# Antibody variants against 3-hydroxylacyl-ACP dehydratase

The target is 3-hydroxylacyl-ACP dehydratase from Acidiferrobacter.

Target sequence (residues named without a prefix): MGRAEIDGYLPHRGAMRLLAGVRAYDHDTIECLADGHRDPAHPLRARGRLGAACAIEYAAQAMAIHGALCGDGRTPPAGSLLAVRDIRLRVARLDDIEEDLLIHCHCLARDTRGASYRFLVATASSPLVSGRATVQFTALQGRAS

Starting Fv (heavy chain H: and light chain L:, each numbered sequentially): VH: QVQLQESGPGLVKPSETLSLTCTVSGFSDIIYHFHWVRQAPGKGLEWLGVINLFGITRYNTPFTSRLTISVDTSKNQFSLKLSSVTAADTAVYYCARWDSRLNMHWGQGTLVTVSS VL: EIVLTQSPDFQSVTPKEKVTITCRASQSVGSRLHWYQQKPDQSPKLLIKHATELVSGIPSRFSGSGSGTDFTLTINSLEAEDAATYYCQQTGSKVHTFGQGTKLEIK

The predicted pose of the binder on its target:
């Protein structure tokens, strides 16, 4: 699943669409690809760096796509991170990572109001950022952009 | 190229525990799902369960009380234990891996016979 | 549990024919349906993922279609090497299941 197909599943648009594609998914899991972390124009850069904690936004977007794919395939409502736990940062920044980013999420629980996930953002060979996140679904609050 | 090889005893006595190991070579990805699938002689494929990189497992419903899947990343191995076996557990057992590119890699399979 | 029912169970075919195999799920699985080929005494081999995505290295004569509950594997211009048993698999529920298989033989 490529970037054009992802556009139907994310509320984000333009530069805030961080994912390049969906590589795999099933009932509980999704794996996504991202390749824009080295771009100097990346919207989450601060003082020229893309801090490793920005991986949480990559994971949040993957979770949103997974929620949409588990539903009826319509554009999901805007969601927000309610909480994060057990965050491990194995690097300080993402902008100097030469390889593509792989985002793996595993849904631990879901209902109509939100979902809880474990996630890992990594390269093919090295873990970068891991943790748990809870996403709260809200009816059409955010923009698709 | 990723290769998977099942190993373990080919014969297991009824009521004992079937124990298999899958050794992975050529493996360079850290994002993966390891599955066990079996096939009784002359029958179709039966999914047993999965373990992922987080150590989270899912088991097919008939096996939830008897099946344990685990991984030892230091040895590039993952394992299956199936307790209290009967003749109905006679099958070819396959280990399989989904890689980060969605390629499914299968081991060659190993026949396990449950007999006295 | 989601039951997958394949049709036909068995088909005897000649090379160059178009072959169609169907898989029906007892509940919607969206696009989480995959197709495998298994030759005698060999491990299964993934052909199609997510209903329609051809796996790298699989010949283009294989294609998949469908979503929800009804899925089709098509082999355009069958070759002798395609004699095998074909399985669908769903990953749309926590418990994955396979169809019962469709055996293709060469006349």
């Amino acid at each position: 699943m490529g970037r054009a197909e992802i556009d139907g599943y994310l509320p984000h648009r333009g530069a805030m669409r961080l994912l390049a594609g969906v590589r795999a998914y099933d009932h509980d899991t999704i794996e996504c690809l991202a390749d824009g972390h080295r771009d100097p124009a990346h919207p989450l850069r601060a003082r020229g760096r893309l801090g490793a904690a920005c991986a949480i936004e990559y994971a949040a977007q993957a979770m949103a796509i997974h929620g949409a794919l588990c539903g009826d395939g319509r554009t999901p409502p805007a969601g927000s991170l309610l909480a994060v736990r057990d965050i491990r940062l194995r690097v300080a920044r993402l902008d100097d990572i030469e390889e593509d980013l792989l985002i793996h999420c595993h849904c631990l629980a879901r209902d109509t109001r939100g979902a809880s996930y474990r996630f890992l953002v990594a390269t093919a060979s090295s873990p970068l950022v891991s943790g748990r996140a809870t996403v709260q679904f809200t009816a059409l609050q955010g923009r698709a952009s | 190229q990723v290769q998977l090889q099942e190993s373990g005893p080919g014969l297991v006595k009824p009521s004992e525990t079937l124990s298999l190991t899958c050794t992975v070579s050529g493996f360079s990805d850290i994002i993966y799902h390891f599955h066990w699938v079996r096939q009784a002689p002359g029958k179709g494929l039966e999914w047993l369960g999965v373990i992922n990189l987080f150590g989270i497992t899912r088991y097919n419903t008939p096996f939830t009380s008897r099946l344990t899947i685990s991984v030892d990343t230091s040895k590039n191995q993952f394992s299956l234990k199936l307790s209290s076996v009967t003749a109905a557990d006679t099958a070819v057992y396959y280990c399989a891996r989904w890689d980060s590119r969605l390629n499914m890699h299968w081991g060659q399979g190993t026949l396990v016979t449950v007999s006295s | 549990e989601i039951v997958l029912t394949q049709s036909p169970d068995f088909q005897s075919v000649t090379p160059k024919e178009k072959v169609t195999i169907t898989c029906r799920a007892s509940q919607s699985v969206g696009s989480r349906l995959h197709w495998y080929q298994q030759k005698p005494d060999q491990s299964p081999k993934l052909l199609i993922k997510h209903a329609t995505e051809l796996v790298s290295g699989i010949p283009s004569r294989f294609s998949g279609s469908g979503s929800g509950t009804d899925f089709t594997l098509t082999i355009n211009s069958l070759e002798a090497e395609d004699a095998a048993t074909y399985y669908c698999q769903q990953t749309g529920s926590k418990v994955h299941t396979f169809g019962q298989g469709t055996k293709l033989e060469i006349k």

Every structure and effect described here comes from computational prediction, not from measurement.

## H:D29G

The first mutant, H:D29G in CDR-H1, is predicted to diminish binding. The aspartate rests against A124 in a target loop, whereas the glycine mutant cannot be placed reliably. Losing that contact and loosening the CDR backbone may both contribute. The starting design remains the current lead.

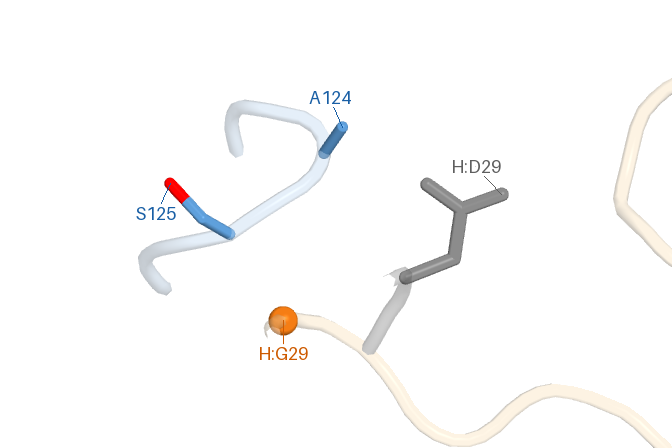
H:D29G is overlaid on the earlier pose near A124 and S125, with the old side chain gray, the new residue orange and the target blue. Only one of the repeated predictions is pictured each time, with dashes for its possible hydrogen bonds; the discussion ignores those that don't recur across predictions.

## H:L102Q

In CDR-H3, H:L102Q is computed to be unfavorable and is dropped. The leucine lies against R23 and A24 on a target strand. A polar amide may be a poor match for that surface, although the mutant's pose is too uncertain to tell.

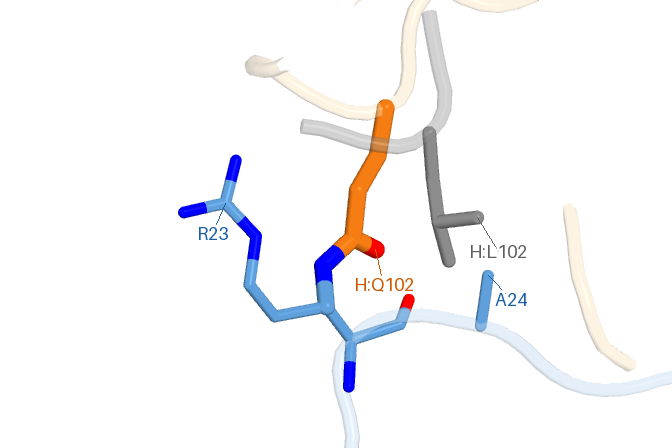
H:L102Q is shown with target R23 and A24.

## H:D29I

H:D29I is predicted to diminish binding, so the aspartate stays. No dependable pose shows whether isoleucine preserves the contact with A124. Since both glycine and a branched hydrophobe fare worse, the aspartate's charge or its influence on loop shape may matter.

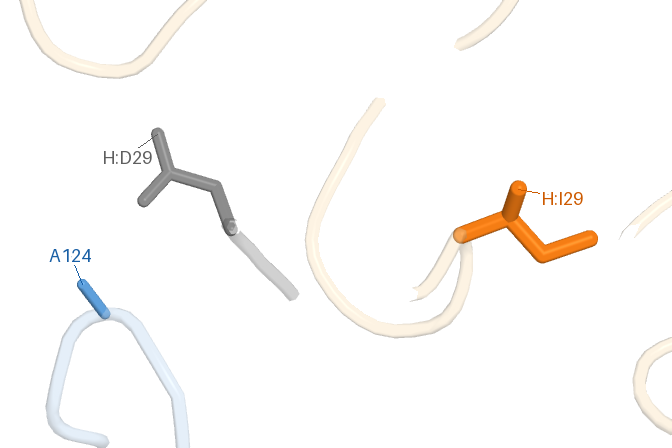
H:D29I is superimposed on the earlier pose beside target A124.

## H:W98R

H:W98R, in CDR-H3, is predicted to boost binding greatly. The tryptophan has no consistent contact with the target, while arginine forms a salt bridge with the strand residue E31. This charge pairing appears to outweigh the contacts lost elsewhere: H:I31 with target L102, L:R32 with D26, and the backbone hydrogen bond between L:T91 and H27. The mutant becomes the current lead.

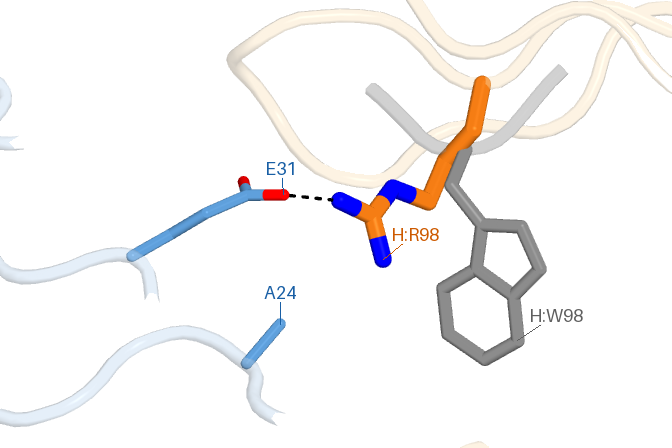
H:W98R appears alongside target A24 and E31.

## H:I56V

The CDR-H2 edit H:I56V is computed to be strongly unfavorable. Isoleucine sits against H106 on a target strand, and with valine the complex has no trustworthy arrangement. Valine is only a carbon smaller, which suggests that the full reach of isoleucine matters here. The current lead keeps H:I56.

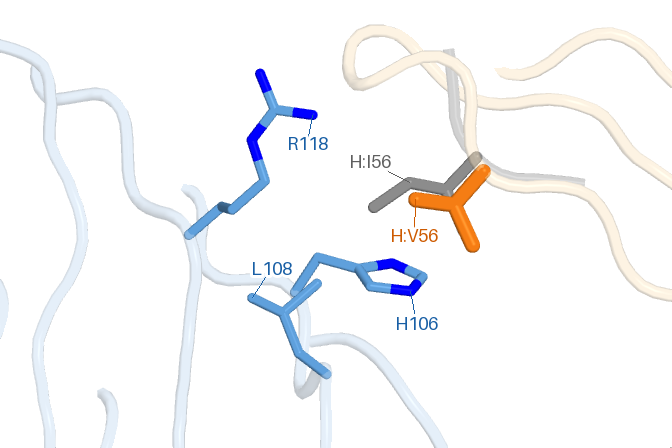
H:I56V is shown near target H106, L108 and R118.

## L:T91M

Predicted binding is essentially unchanged by L:T91M in CDR-L3. Threonine only grazes Y25, D26 and H27, and methionine likewise just brushes D26 and H27, while H:R58 loses its packing against D28. The longer side chain seems to find nothing to fill, and it is not kept.

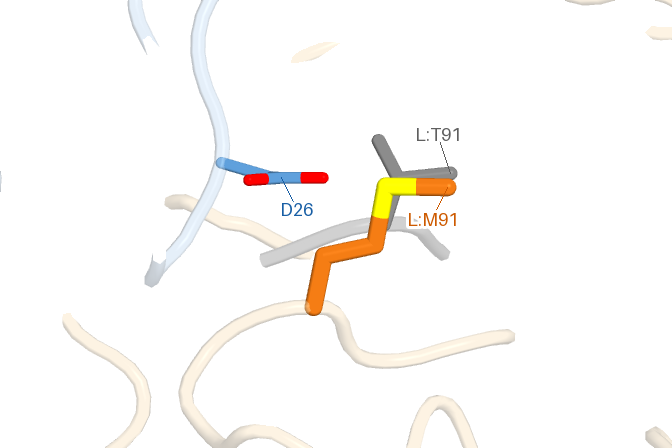
L:T91M is drawn beside target D26.

## L:R32M

A large boost in binding is predicted for L:R32M in CDR-L1. Arginine leans on Y25 alone, whereas methionine contacts Y25, D26 and the helix residue C70. A flexible, uncharged side chain plausibly fits better between an aromatic ring and a cysteine.

The heavy chain's contacts shift too. H:I31 gains packing with E31 and target L102, as does H:H33 with T29. Meanwhile H:F54 loses its backbone hydrogen bond to R118, H:R58 its packing with D28, and H:L102 its contact with R23. This mutant takes over as the current lead.

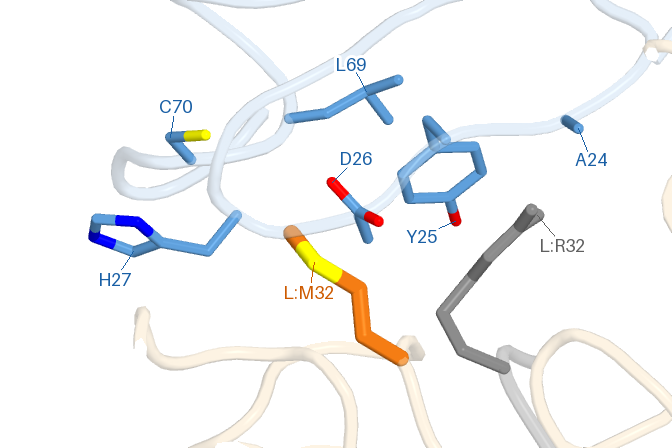
L:R32M is shown among target residues including Y25, D26, L69 and C70.

## H:L102G

H:L102G is computed to be about neutral and is not carried forward. Leucine covers A24, while glycine scarcely reaches R23 and A24. Other residues may compensate: H:R98 picks up A24, L:S31 hydrogen-bonds to Y25 and L:M32 reaches L69, although H:I31 and H:S100 lose contact with E31. The earlier glutamine penalty may therefore reflect the added amide more than the missing leucine, though the backgrounds differ.

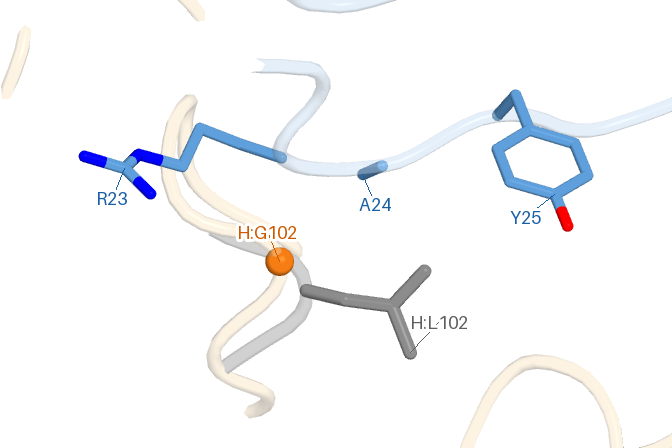
H:L102G appears with target R23, A24 and Y25.

## H:R58N

In CDR-H2, H:R58N makes little difference to predicted binding. The arginine's salt bridge to the loop residue D28 becomes a hydrogen bond from asparagine, and L:K94 forms its own salt bridge to D28. The carboxylate thus still has a positive partner, which may explain the even result. The current lead retains arginine.

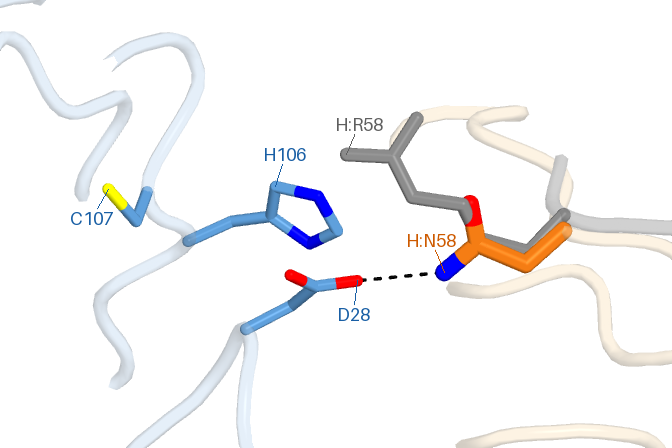
H:R58N is shown with target D28, H106 and C107.

## H:S100Y

H:S100Y in CDR-H3 is computed to be unfavorable and is set aside. Serine sits against E31, while tyrosine instead reaches target L102 and A124. H:F54 regains its backbone hydrogen bond to R118, but H:I31 leaves E31, H:R101 leaves R23, and H:R98 loses a hydrogen bond to T29. The bulky ring probably disturbs the fit around E31.

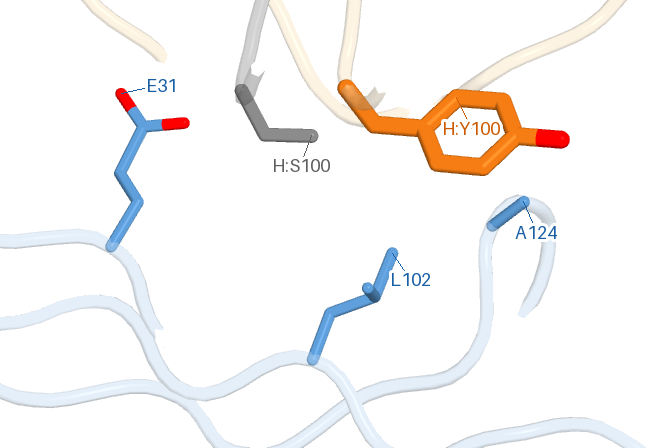
H:S100Y is drawn with target E31, L102 and A124.

## L:H96R

The CDR-L3 edit L:H96R leaves predicted binding about where it was. Histidine makes only glancing contact with D26, and arginine forms a salt bridge to it. The new contact does not explain the flat result; perhaps the cost of stripping water from the charges cancels their attraction. The edit is not adopted.

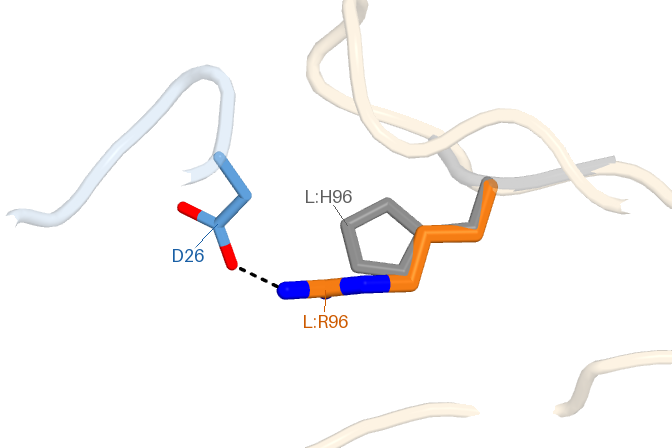
L:H96R is shown next to target D26.

## H:H33A and L:T91I

Together, H:H33A and L:T91I are predicted to diminish binding, and neither is kept. In CDR-H1, H:H33 lies against T29 and hydrogen-bonds to E31, and alanine does neither. Isoleucine preserves what L:T91 does in the current lead, contacting D26 and making a backbone hydrogen bond with H27.

Elsewhere, H:I31 loses E31 and H104, and H:R98 loses its bond to T29. In return, the backbones of H:F54 and H:S100 bond to R118 and R23 respectively, and L:M32 reaches L69. The missing histidine is the likelier cause, but this mutant cannot separate the edits.

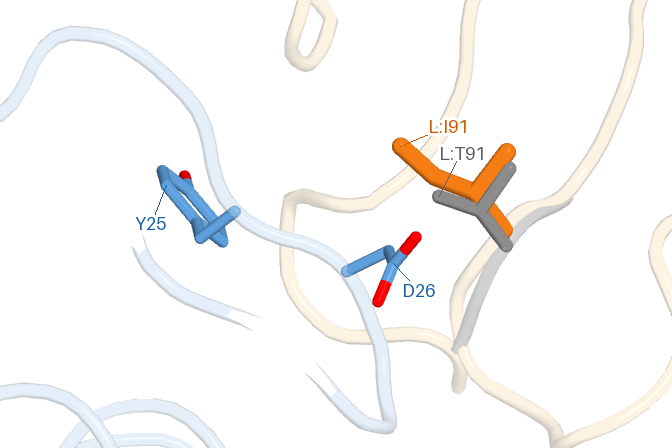
L:T91I appears beside target Y25 and D26.

## H:S28T and H:L102G

Pairing H:S28T with H:L102G is computed to be roughly neutral, so the current lead stands. In CDR-H1, serine skims A124 and S125, and threonine skims only A124. Glycine again gives up close contact with A24 as H:R98 takes it on, L:S31 bonds to Y25 and L:M32 meets L69. H:S100 loses E31 and H:R101 loses R23. The outcome matches H:L102G alone, suggesting that threonine adds little.

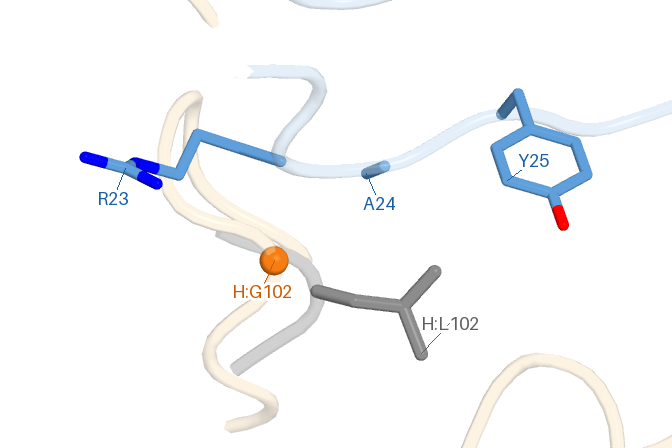
H:L102G from the paired mutant is shown with target R23, A24 and Y25.

## H:S28L and H:I31R

The CDR-H1 pair H:S28L and H:I31R is computed to be unfavorable and is discarded. Leucine loses the serine's faint contacts. Arginine abandons the isoleucine's packing against E31, L102 and H104 of the target, instead resting on A124 and hydrogen-bonding to the backbone of T123 and A124.

The neighboring H:I30 loses its backbone bond with A124 and its contact with S126, though H:F54 recovers its bond to R118. Arginine may be competing with H:I30 for the same loop, but an effect of H:S28L cannot be excluded.

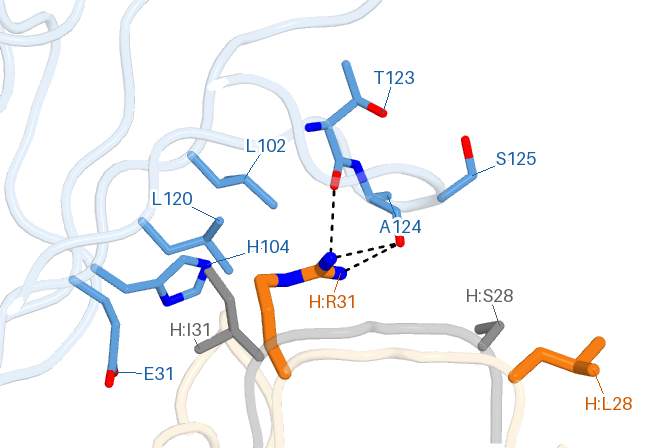
H:I31R and H:S28L are drawn with target residues including E31, L102, H104, T123 and A124.

## H:S28G and H:L53I

No appreciable change in binding is predicted for H:S28G with H:L53I. Glycine drops the marginal contacts with A124 and S125. In CDR-H2, leucine presses against H104, whereas isoleucine only brushes H104 and L120. H:D29 gains contact with A124, and L:M32 loses C70. These small exchanges seem to balance, and neither edit is retained.

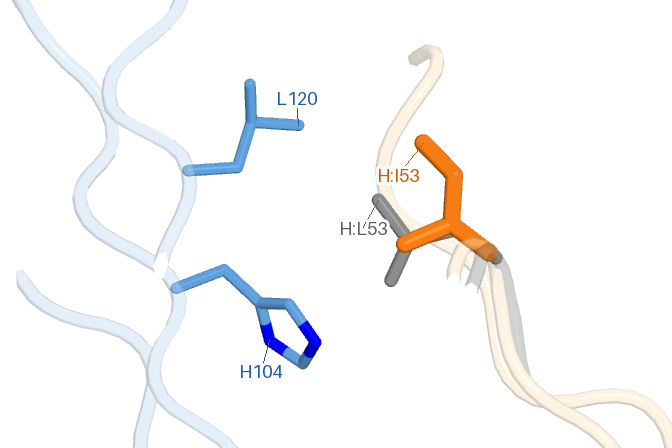
H:L53I is shown near target H104 and L120.

## H:F34D and H:L102W

Combining H:F34D with H:L102W is predicted to boost binding, and this mutant becomes the current lead. Leucine contacts only A24, while tryptophan spreads over A24, Y25 and D26, and L:M32 gains L69. At H:34 in CDR-H1, neither phenylalanine nor aspartate has a persistent target contact.

The broad indole lying along the strand is the most visible explanation, but neither edit is tested alone. H:34 usually points into the antibody core, so a charge there could alter loop shape or compromise folding.

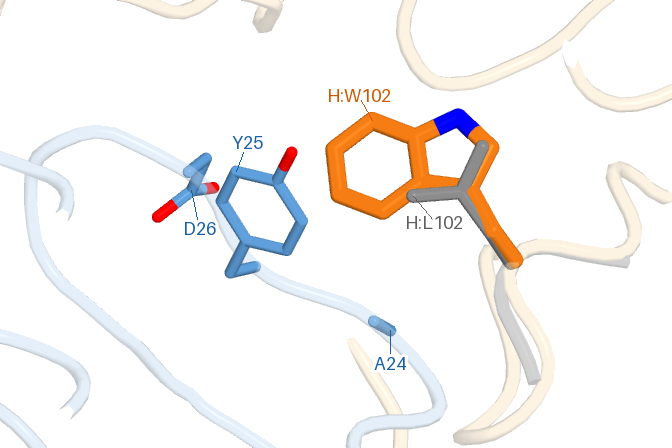
H:L102W appears with target A24, Y25 and D26.

## The resulting design and what the target favors

The best design overall carries H:F34D, H:W98R, H:L102W and L:R32M. It is predicted to bind far better than the start, with a confidently modelled interface.

Final sequence: VH: QVQLQESGPGLVKPSETLSLTCTVSGFSDIIYHDHWVRQAPGKGLEWLGVINLFGITRYNTPFTSRLTISVDTSKNQFSLKLSSVTAADTAVYYCARRDSRWNMHWGQGTLVTVSS VL: EIVLTQSPDFQSVTPKEKVTITCRASQSVGSMLHWYQQKPDQSPKLLIKHATELVSGIPSRFSGSGSGTDFTLTINSLEAEDAATYYCQQTGSKVHTFGQGTKLEIK

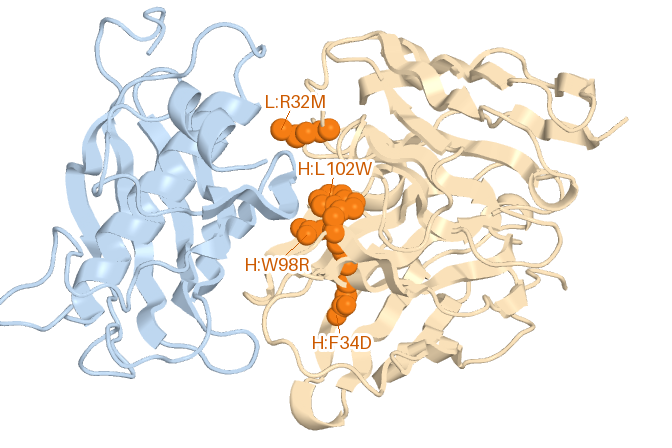
The whole final complex is shown with the target pale blue, the binder pale orange and the side chains that differ from the start as orange spheres.

The predictions favor a polar center at T29 and E31, served by arginine at H:98 and histidine at H:33, with a small serine nearby at H:100. Beside it, they favor uncharged packing: methionine at L:32 spans Y25, D26, L69 and C70, and L:H50 lies against A24 and Y25. Tryptophan at H:102 covers the same strand, although its benefit is seen only alongside H:F34D, and glycine is tolerated there.

On the other flank, hydrophobic side chains carry the modelled interface. H:I31 and H:L53 meet H104, H:F54 reaches from H104 and H106 to R118, F119 and L120, and H:I56 rests on H106. H:I30 follows the target loop through P127 and holds A124 by a backbone hydrogen bond. At D28, either arginine or asparagine at H:58 serves.

The predictions argue against shortening H:I56, replacing H:D29 with glycine or isoleucine, and placing tyrosine at H:100 or glutamine at H:102. Paired edits also caution against removing H:H33 or putting arginine at H:31. An added salt bridge is not enough in itself: the arginine that reaches E31 is computed to be strongly favorable, while the one that reaches D26 is neutral.